The target is a PTS EIIA type-4 domain-containing protein from Acidobacteriota.

Target sequence: MTIPVLIVSHGELAQRLLESAHAISGQDHDTCPVPIHALCVDWRADAGEAADLIEARVRRLDEEHGEGVLILTQMFGDTPCNSALRASGAANAAVVTGVNLPMVLSLCCGAPDLDLPDLADWIWSNGRRSIQLAASGSSPQPE

Starting binder sequence: SKKSYEQFSFLVRFIASLYGIDDDELLQRIVDEVYAEVGDDQERIQKAYKALQVVFEEIAEAN

A model of the two together, with the target as the first chain:
């Protein structure tokens, strides 16, 4: 069984990340080995409305799949994150913040068979490991 | 196909990078050998990604 992933963001960030990962991997909704969904929260929605939407989506996904839901959000402490944390307290979900394109791409390539807490740790690790200082801009080395 | 090969090569190298593996000669051999077996078969390609993640994780843990 596969744990579904819900990307939650303000605006269209979640949708654009998912579209980019699909384009890079050559996957789509039907071929991606992980069910990945985007939920874009209206900038005008209040926190309660956002939390209700997230919770409803998590419950539906968990009913469909039965092994919990992994929520990926943008920034720790912003409205989508706080709403996701509130929803995770009422539903079977884990929350990882700081979603980036490599995290979503790694899911499109296939996640290992892990339970929800371990999958959350795996994605959290991938998110951090994917960020590299590729060119530091340091001064020339001493002779 | 050329496009499918280039995508497979990129994604294998992306997966390897998550485990700190950047040996170009090794990765090129892995890409060529695995692609020769799986070709453009999407199901086999997906299985290859999963298998390679396990291998790369073991290499990383051995270091």
């Amino acid at each position: 069984m596969t744990i579904p992933v819900l990307i939650v963001s303000h605006g269209e960030l979640a949708q654009r990340l998912l579209e980019s990962a699909h384009a890079i991997s050559g996957q789509d909704h039907d071929t991606c080995p992980v069910p990945i969904h985007a939920l874009c929260v209206d900038w005008r929605a209040d926190a309660g409305e956002a939390a209700d939407l997230i919770e409803a989506r998590v419950r539906r996904l968990d009913e469909e799949h039965g092994e919990g839901v992994l929520i990926l959000t943008q920034m720790f402490g912003d409205t989508p994150c706080n709403s996701a944390l509130r929803a995770s307290g009422a539903a079977n979900a884990a929350v990882v913040t700081g979603v980036n394109l490599p995290m979503v791409l790694s899911l499109c390539c296939g996640a290992p068979d892990l339970d929800l807490p371990d999958l959350a740790d795996w994605i959290w690790s991938n998110g951090r490991r994917s960020i590299q200082l590729a060119a530091s801009g340091s001064s020339p080395q001493p002779e | 196909s050329k496009k499918s090969y280039e995508q497979f090569s990129f994604l294998v190298r992306f997966i390897a990078s998550l485990y700190g593996i950047d040996d170009d000669e090794l990765l090129q051999r892995i890409v060529d050998e695995v692609y020769a077996e799986v070709g453009d078969d999407q199901e086999r390609i997906q299985k290859a990604y999963k298998a390679l993640q396990v291998v790369f994780e073991e290499i990383a843990e051995a270091n």

Every structure and binding outcome described here is computed, and none has been measured.

## Mutant 1

L11→M + F14→N + Y49→N is a far poorer predicted binder than the starting design. Originally, binder L11 and F14, on helix 1, cover a largely nonpolar target patch that includes P102, L105 and C109, while Y49, on helix 3, also rests on C109. The mutant cannot be placed reliably on the target. Replacing aromatic rings with small polar amides probably removes much of the hydrophobic contact.

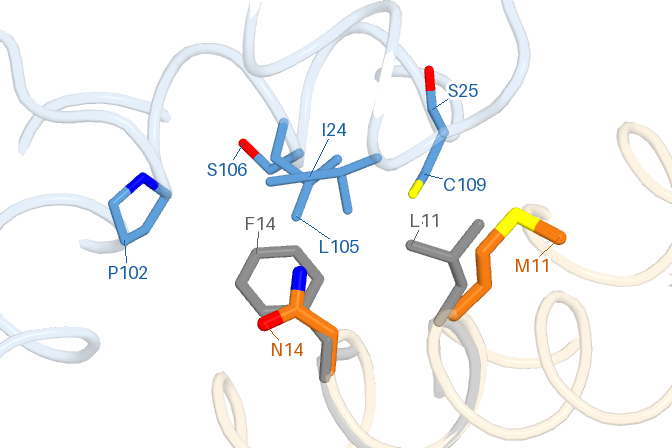
L11→M and F14→N, overlaid on the earlier pose near target P102, L105 and C109, with old side chains gray, new ones orange and target residues blue. Only one of the repeated predictions is pictured each time, with dashes for its possible hydrogen bonds; the description keeps to bonds found in a majority of the models.

## Mutant 2

Q7→R + Q42→R + Y49→M is predicted to strengthen binding and becomes the running best. Binder R7 keeps the glutamine's hydrogen bond to the backbone of target I24 and also lies along S25 and G26. Binder R42 settles against target T31, M49 takes over the contact with C109, and the unchanged Q46 gains hydrogen bonds to target Q27 and T31. Arginine's reach may help, but the credit belongs to the mutations jointly.

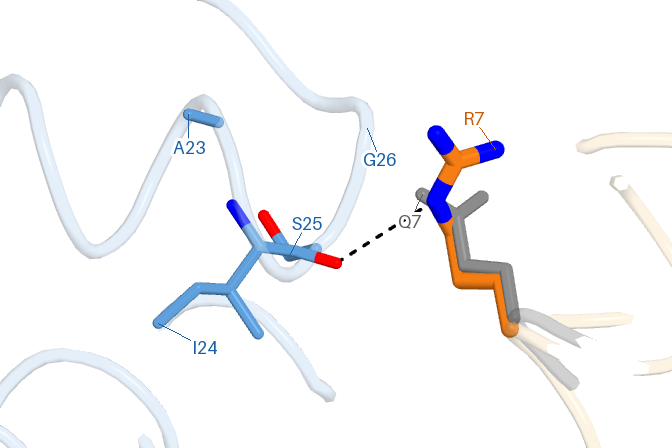
Q7→R beside target A23, I24, S25 and G26.

## Mutant 3

With F10→I + R42→S + M49→F, computed binding goes down. Binder F10 lies against target I24, whereas I10 finds no steady partner, and S42 only grazes the target's T31, where arginine rested. F49 still meets target C109. The shorter side chains at 10 and 42 are the likely cost, so the running best stays mutant 2.

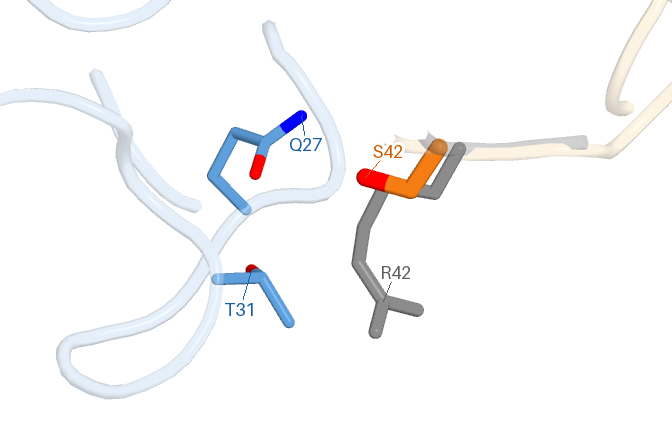
R42→S near target Q27 and T31.

## Mutant 4

F10→P + Y19→M + Q53→M ranks far worse than the running best. No dependable pose emerges. The replaced binder residues supplied packing against target I24 and R129 and a hydrogen bond to the G110 backbone. Proline is an obvious suspect, since it lacks the backbone NH that helix 1 needs for its own hydrogen bonding.

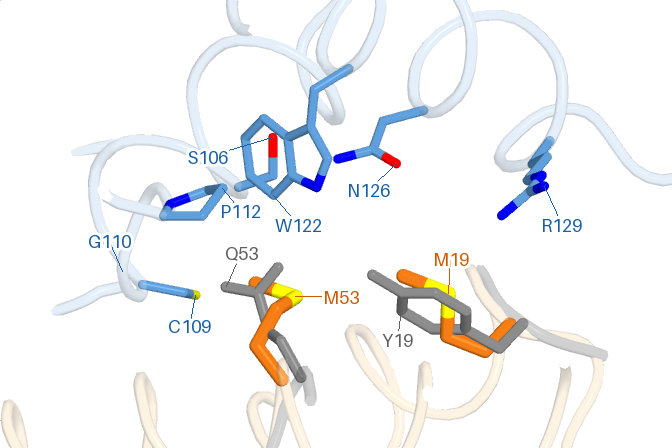
Q53→M and Y19→M with target G110, W122, N126 and R129.

## Mutant 5

L11→V + L18→I + Y19→L is predicted to destabilize the complex severely, and its pose is uncertain. In the running best, binder L11 reaches target S25, L105 and C109, L18 sits on N126 and S130, and Y19 on R129. The swaps all stay hydrophobic, but shape matters too. Valine and isoleucine branch next to the backbone, which may suit both the helix and these surfaces less well than leucine.

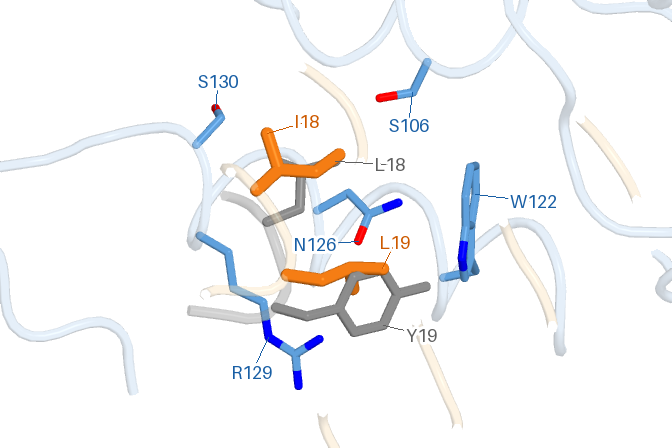
L18→I and Y19→L near target N126, R129 and S130.

## Mutant 6

F14→M + Y19→F + R42→L gives a poorer predicted binder. Binder F19 and L42 keep their target partners, R129 and T31. M14 still touches target P102 and L105 but gives up S106 to binder I15, and binder L11 and K50 lose L105 and G110, respectively. A flexible methionine may support the surrounding packing less well than a flat ring.

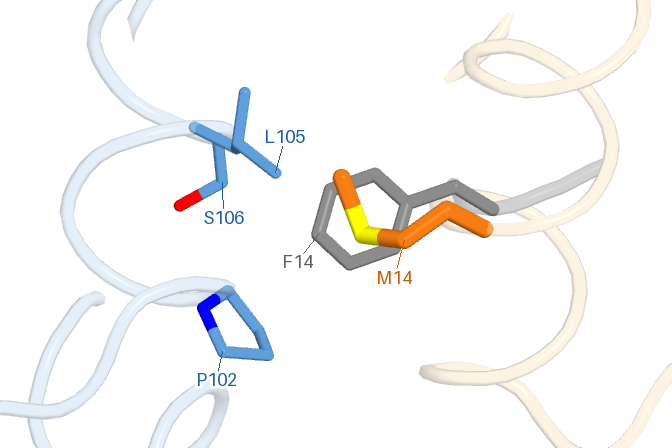
F14→M against target P102, L105 and S106.

## Mutant 7

K50→R + Q53→W + V54→I is predicted to strengthen binding greatly, and all three mutations enter the running best. Binder Q53 offered only a hydrogen bond to the backbone of target G110. W53 spreads over target S106, W122 and N126 and bonds to the C109 backbone, combining a broad ring with a polar NH. Binder R50 gives up lysine's salt bridge with target D113, instead lying along G110 and P112 and bonding to the A111 backbone.

Binder Q46 also gains backbone bonds to target C108 and G110, while letting go of Q27. Helix 3 now appears to grip this target loop closely. Position 54 makes no steady contact before or after, so W53 and R50 are the likelier contributors, though neither is tested alone.

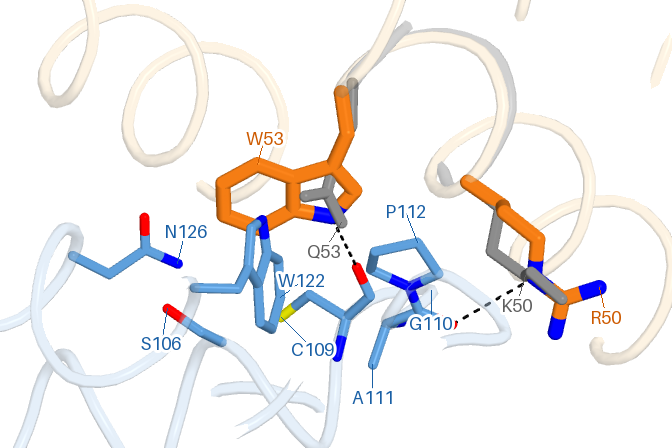
Q53→W and K50→R with target S106, W122, N126 and the C109 to P112 loop.

## Mutant 8

Computed binding falls steeply with F14→M + L18→N + R42→Q. Binder N18 gains a hydrogen bond to target N126, and Q42 trades packing on T31 for a bond to Q27. However, M14 loses target P102, and binder Q46 leaves the C108 and G110 backbone. New polar contacts need not repay lost packing, partly because those groups could already bond to water.

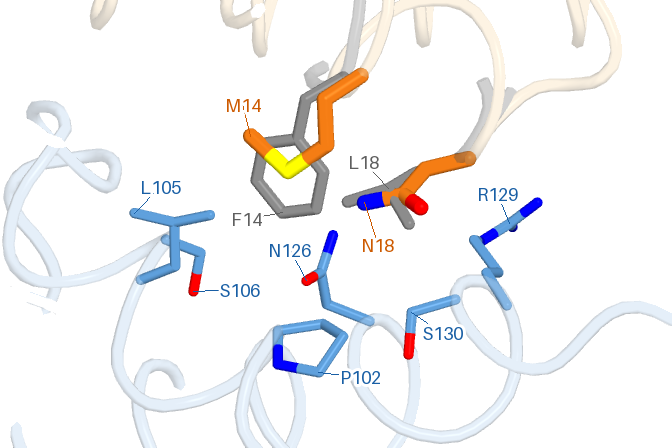
L18→N and F14→M near target P102, L105, N126 and S130.

## Mutant 9

R7→K + S17→G + R50→L ranks far below the running best. Binder K7 merely brushes the target around I24, losing arginine's hydrogen bond despite carrying the same charge. L50 still covers the target loop, but its side chain cannot bond to A111, and binder Q46 and W53 lose their bonds to that loop too. G17 gains a backbone bond to target Q132, though glycine may loosen helix 1.

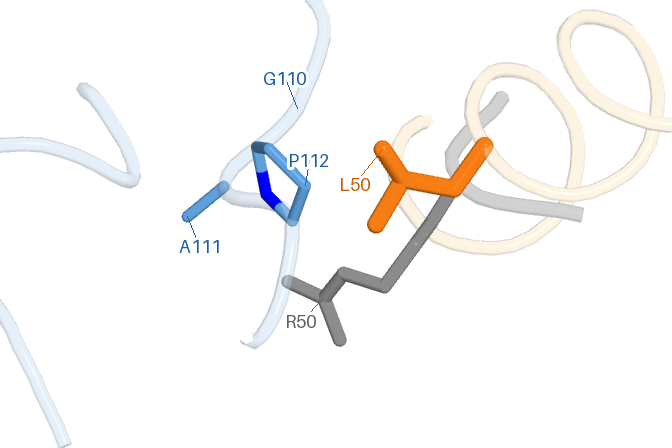
R50→L beside target G110, A111 and P112.

## Mutant 10

F14→M + L18→I + Y19→E is a much poorer predicted binder. The new contacts look reasonable: binder E19 replaces packing on target R129 with a salt bridge, and M14 and I18 keep their predecessors' partners. Elsewhere, binder L11 loses target L105, R7 loses S25 and R50 loses its bond to A111. These indirect losses may matter, but the contacts do not fully explain so large a drop.

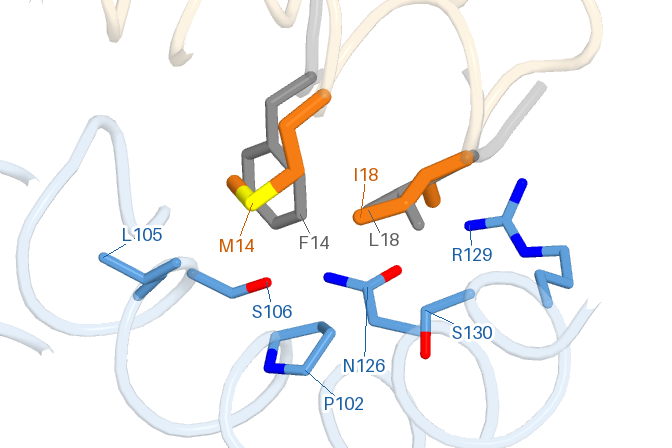
L18→I and F14→M with target P102, L105, N126, R129 and S130.

## Mutant 11

R42→Q + M49→L + W53→Q is predicted to weaken binding sharply. Binder Q53 bonds to the backbone of target G110 and touches W122, but leaves the S106 and N126 surface that tryptophan covered. L49 hardly reaches target C109, and Q42 comes away from T31. Helix 3 thins its contact at every mutated position, which plausibly accounts for the result.

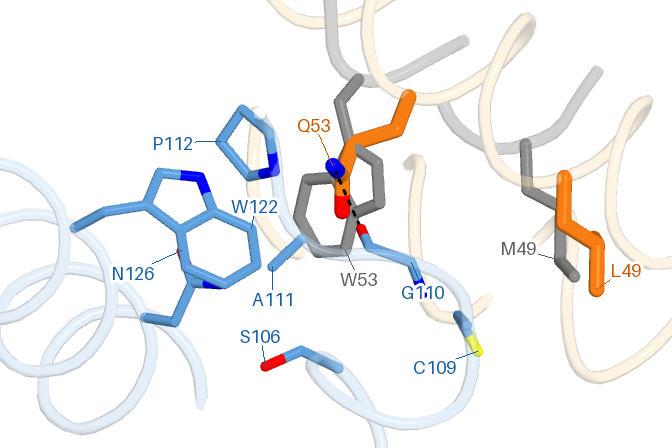
W53→Q and M49→L near target S106, C109, G110 and W122.

## Mutant 12

Q46→N + M49→L + W53→Q also ranks far worse. Binder L49 and Q53 behave as in mutant 11, this time with R42 retained, so restoring that arginine is no rescue here. Binder N46, a carbon shorter than glutamine, bonds to target Q27 in place of packing on P33 and bonding to C108 and G110. The amide seems to need glutamine's length to reach the loop.

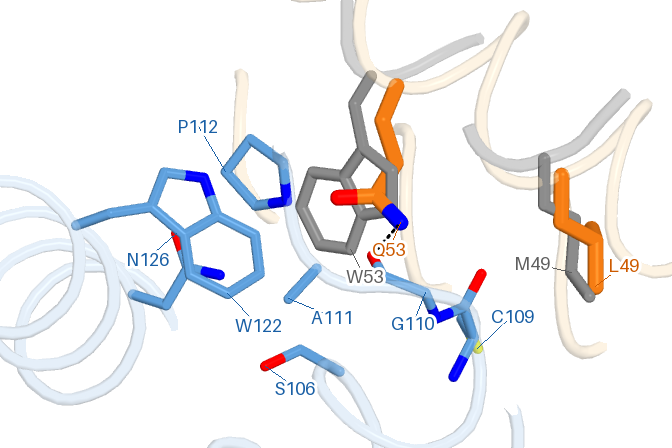
W53→Q and M49→L beside target C109, G110, W122 and N126.

## Mutant 13

R7→Q + M49→L + W53→F lowers computed binding, though less steeply. Binder Q7 keeps the bond to target I24 but loses S25 and G26, while L49 stays on C109. F53 covers target S106, C109 and W122, yet misses N126 and has no NH for the C109 backbone. Binder Q46 also loses its loop bonds. The milder decline suggests that an aromatic ring preserves part of tryptophan's role, although the accompanying mutations differ.

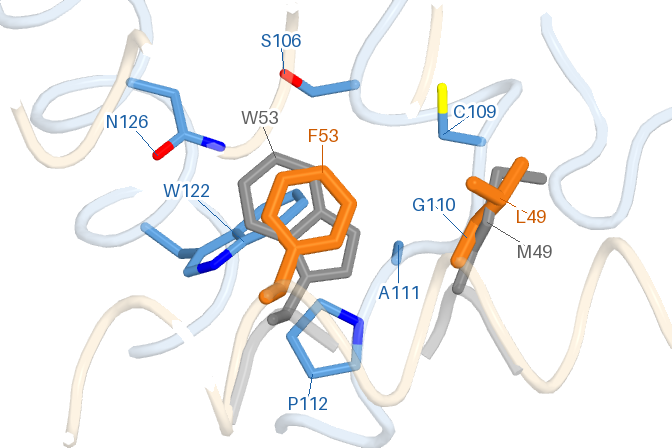
W53→F and M49→L against target S106, C109 and W122.

## Mutant 14

F14→V + Q46→T + R50→S is predicted to destabilize the complex greatly. Each side chain shrinks. Binder V14 loses target P102 and only skims L105, and T46 falls short of the C108 and G110 backbone. S50 bonds to target G110 but no longer reaches A111 or P112. Small residues probably leave gaps beneath both helices.

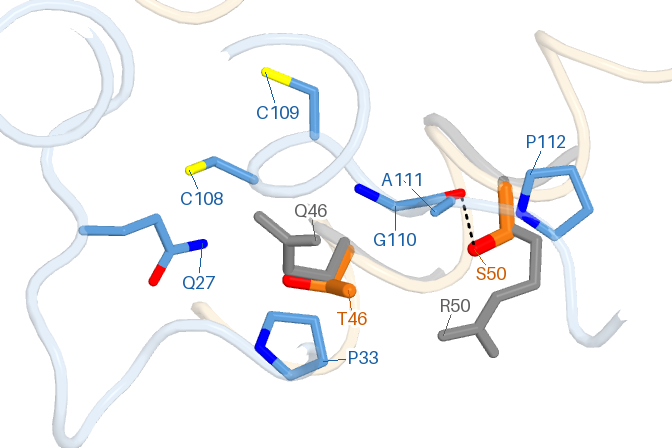
Q46→T and R50→S near target P33 and the C108 to P112 stretch.

## Mutant 15

R29→S + M49→L + W53→R makes a far poorer predicted binder. Binder position 29, on helix 2, has no steady target contact either way. R53 touches only target G110, abandoning tryptophan's site by W122, and L49 loses C109. Binder R7 and L11 shed contacts as well. Bulk alone is apparently no substitute for an aromatic face at 53.

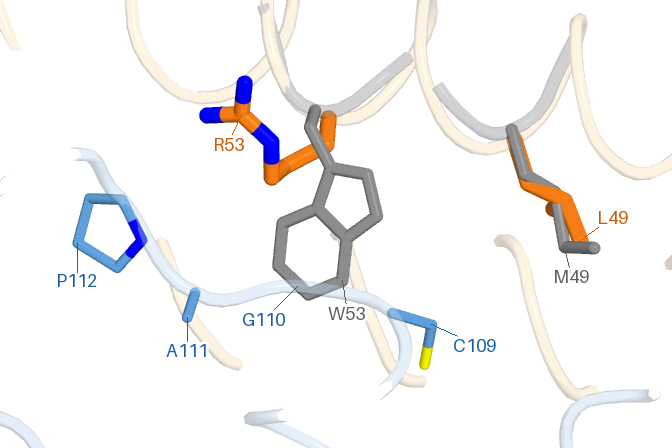
W53→R and M49→L by target C109 to P112, with the old binder overlaid on the new pose.

## Mutant 16

For R7→P + F10→L + L18→F, computed binding goes down a long way. Binder P7 loses arginine's hold on target I24 to G26 and may distort helix 1, while L10 scarcely meets I24. F18 adds target R129 to leucine's partners, but binder W53 loses N126, perhaps through crowding. Proline's presence makes the ring at 18 hard to judge.

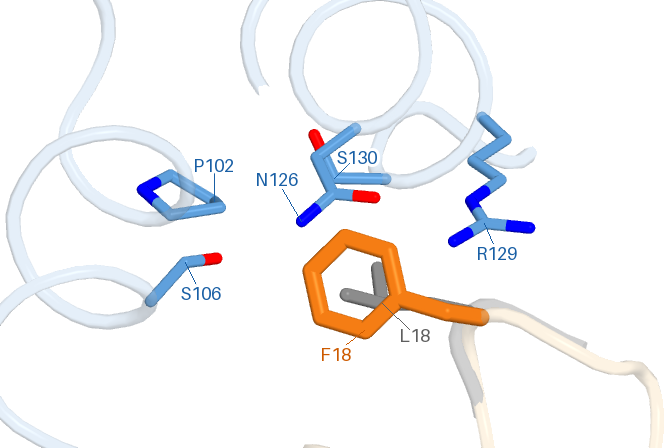
L18→F near target N126, R129 and S130.

## Mutant 17

F14→Y + R42→E + R50→K ranks much worse than the running best. Binder Y14 keeps phenylalanine's packing and adds hydrogen bonds to target P102 and S106. E42 exchanges target T31 for a bond to Q27, and K50 regains the D113 salt bridge while losing A111 and P112. As in mutant 8, extra polar contacts accompany a loss. Burying the hydroxyl may be costly, or the missing arginines may dominate.

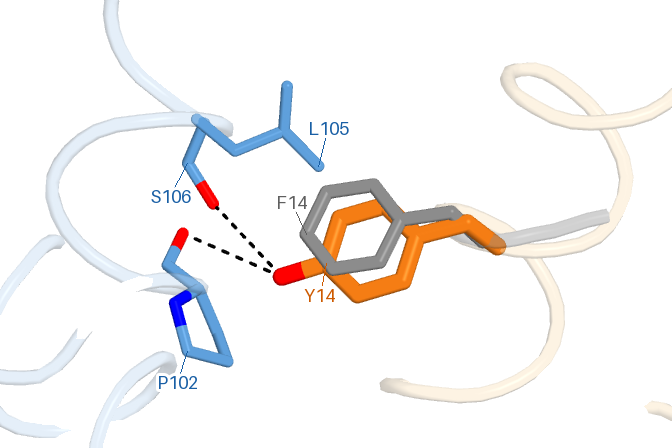
F14→Y with target P102, L105 and S106.

## Mutant 18

F10→Y + F14→V + R50→E is predicted to weaken binding drastically, leaving no trustworthy pose. Binder V14 removes the ring over target P102 and L105, and Y10 adds a hydroxyl to the ring that met I24. Glutamate at 50 cannot donate arginine's hydrogen bond to target A111 and might be repelled by D113. Any of these could contribute.

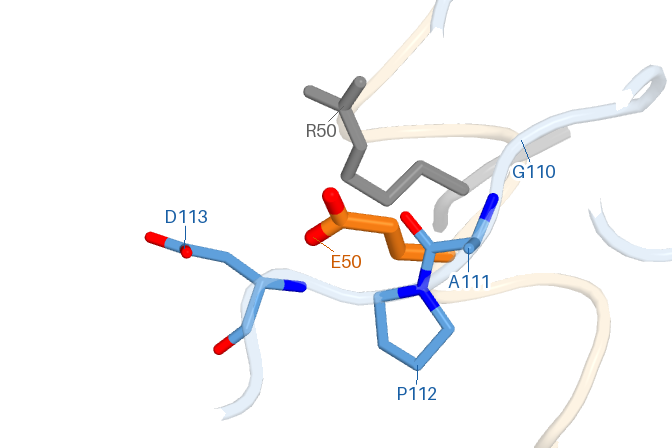
R50→E near target G110, A111, P112 and D113.

## What the target wants

The best design overall is mutant 7, which carries Q7→R + Q42→R + Y49→M + K50→R + Q53→W + V54→I. It is a far better predicted binder than the start, with a confidently modelled interface.

Final binder sequence: SKKSYERFSFLVRFIASLYGIDDDELLQRIVDEVYAEVGDDRERIQKAMRALWIVFEEIAEAN

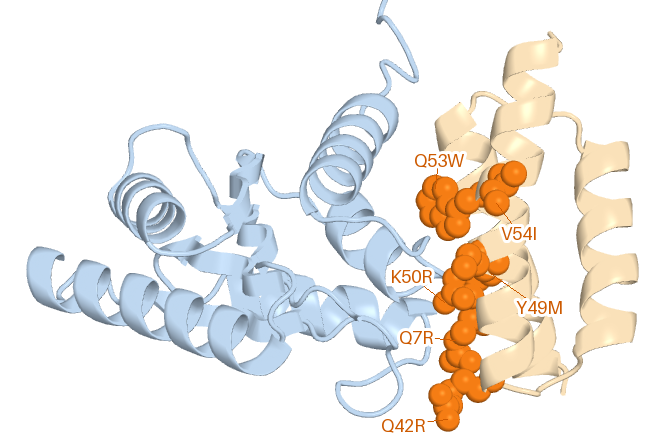
The final complex, with the target pale blue, the binder pale orange and side chains that differ from the start as orange spheres.

On binder helix 1, the predictions favor well-fitted nonpolar side chains: F10 on target I24, L11 and F14 over the patch around L105, L18 on N126 and S130, and Y19 against R129. Arginine at binder position 7 combines a bond to the target's I24 backbone with packing beside it.

On binder helix 3, they favor long side chains that both pack and bond to the backbone of target C108 to A111: Q46, R50 and W53, whose ring also reaches target W122. Binder M49 covers target C109, and R42 rests on T31.

The predictions disfavor shortening these side chains, placing proline in helix 1, and trading packing for an extra hydrogen bond or salt bridge. Because mutations always come in groups, these preferences are firmer as a pattern than for any single residue.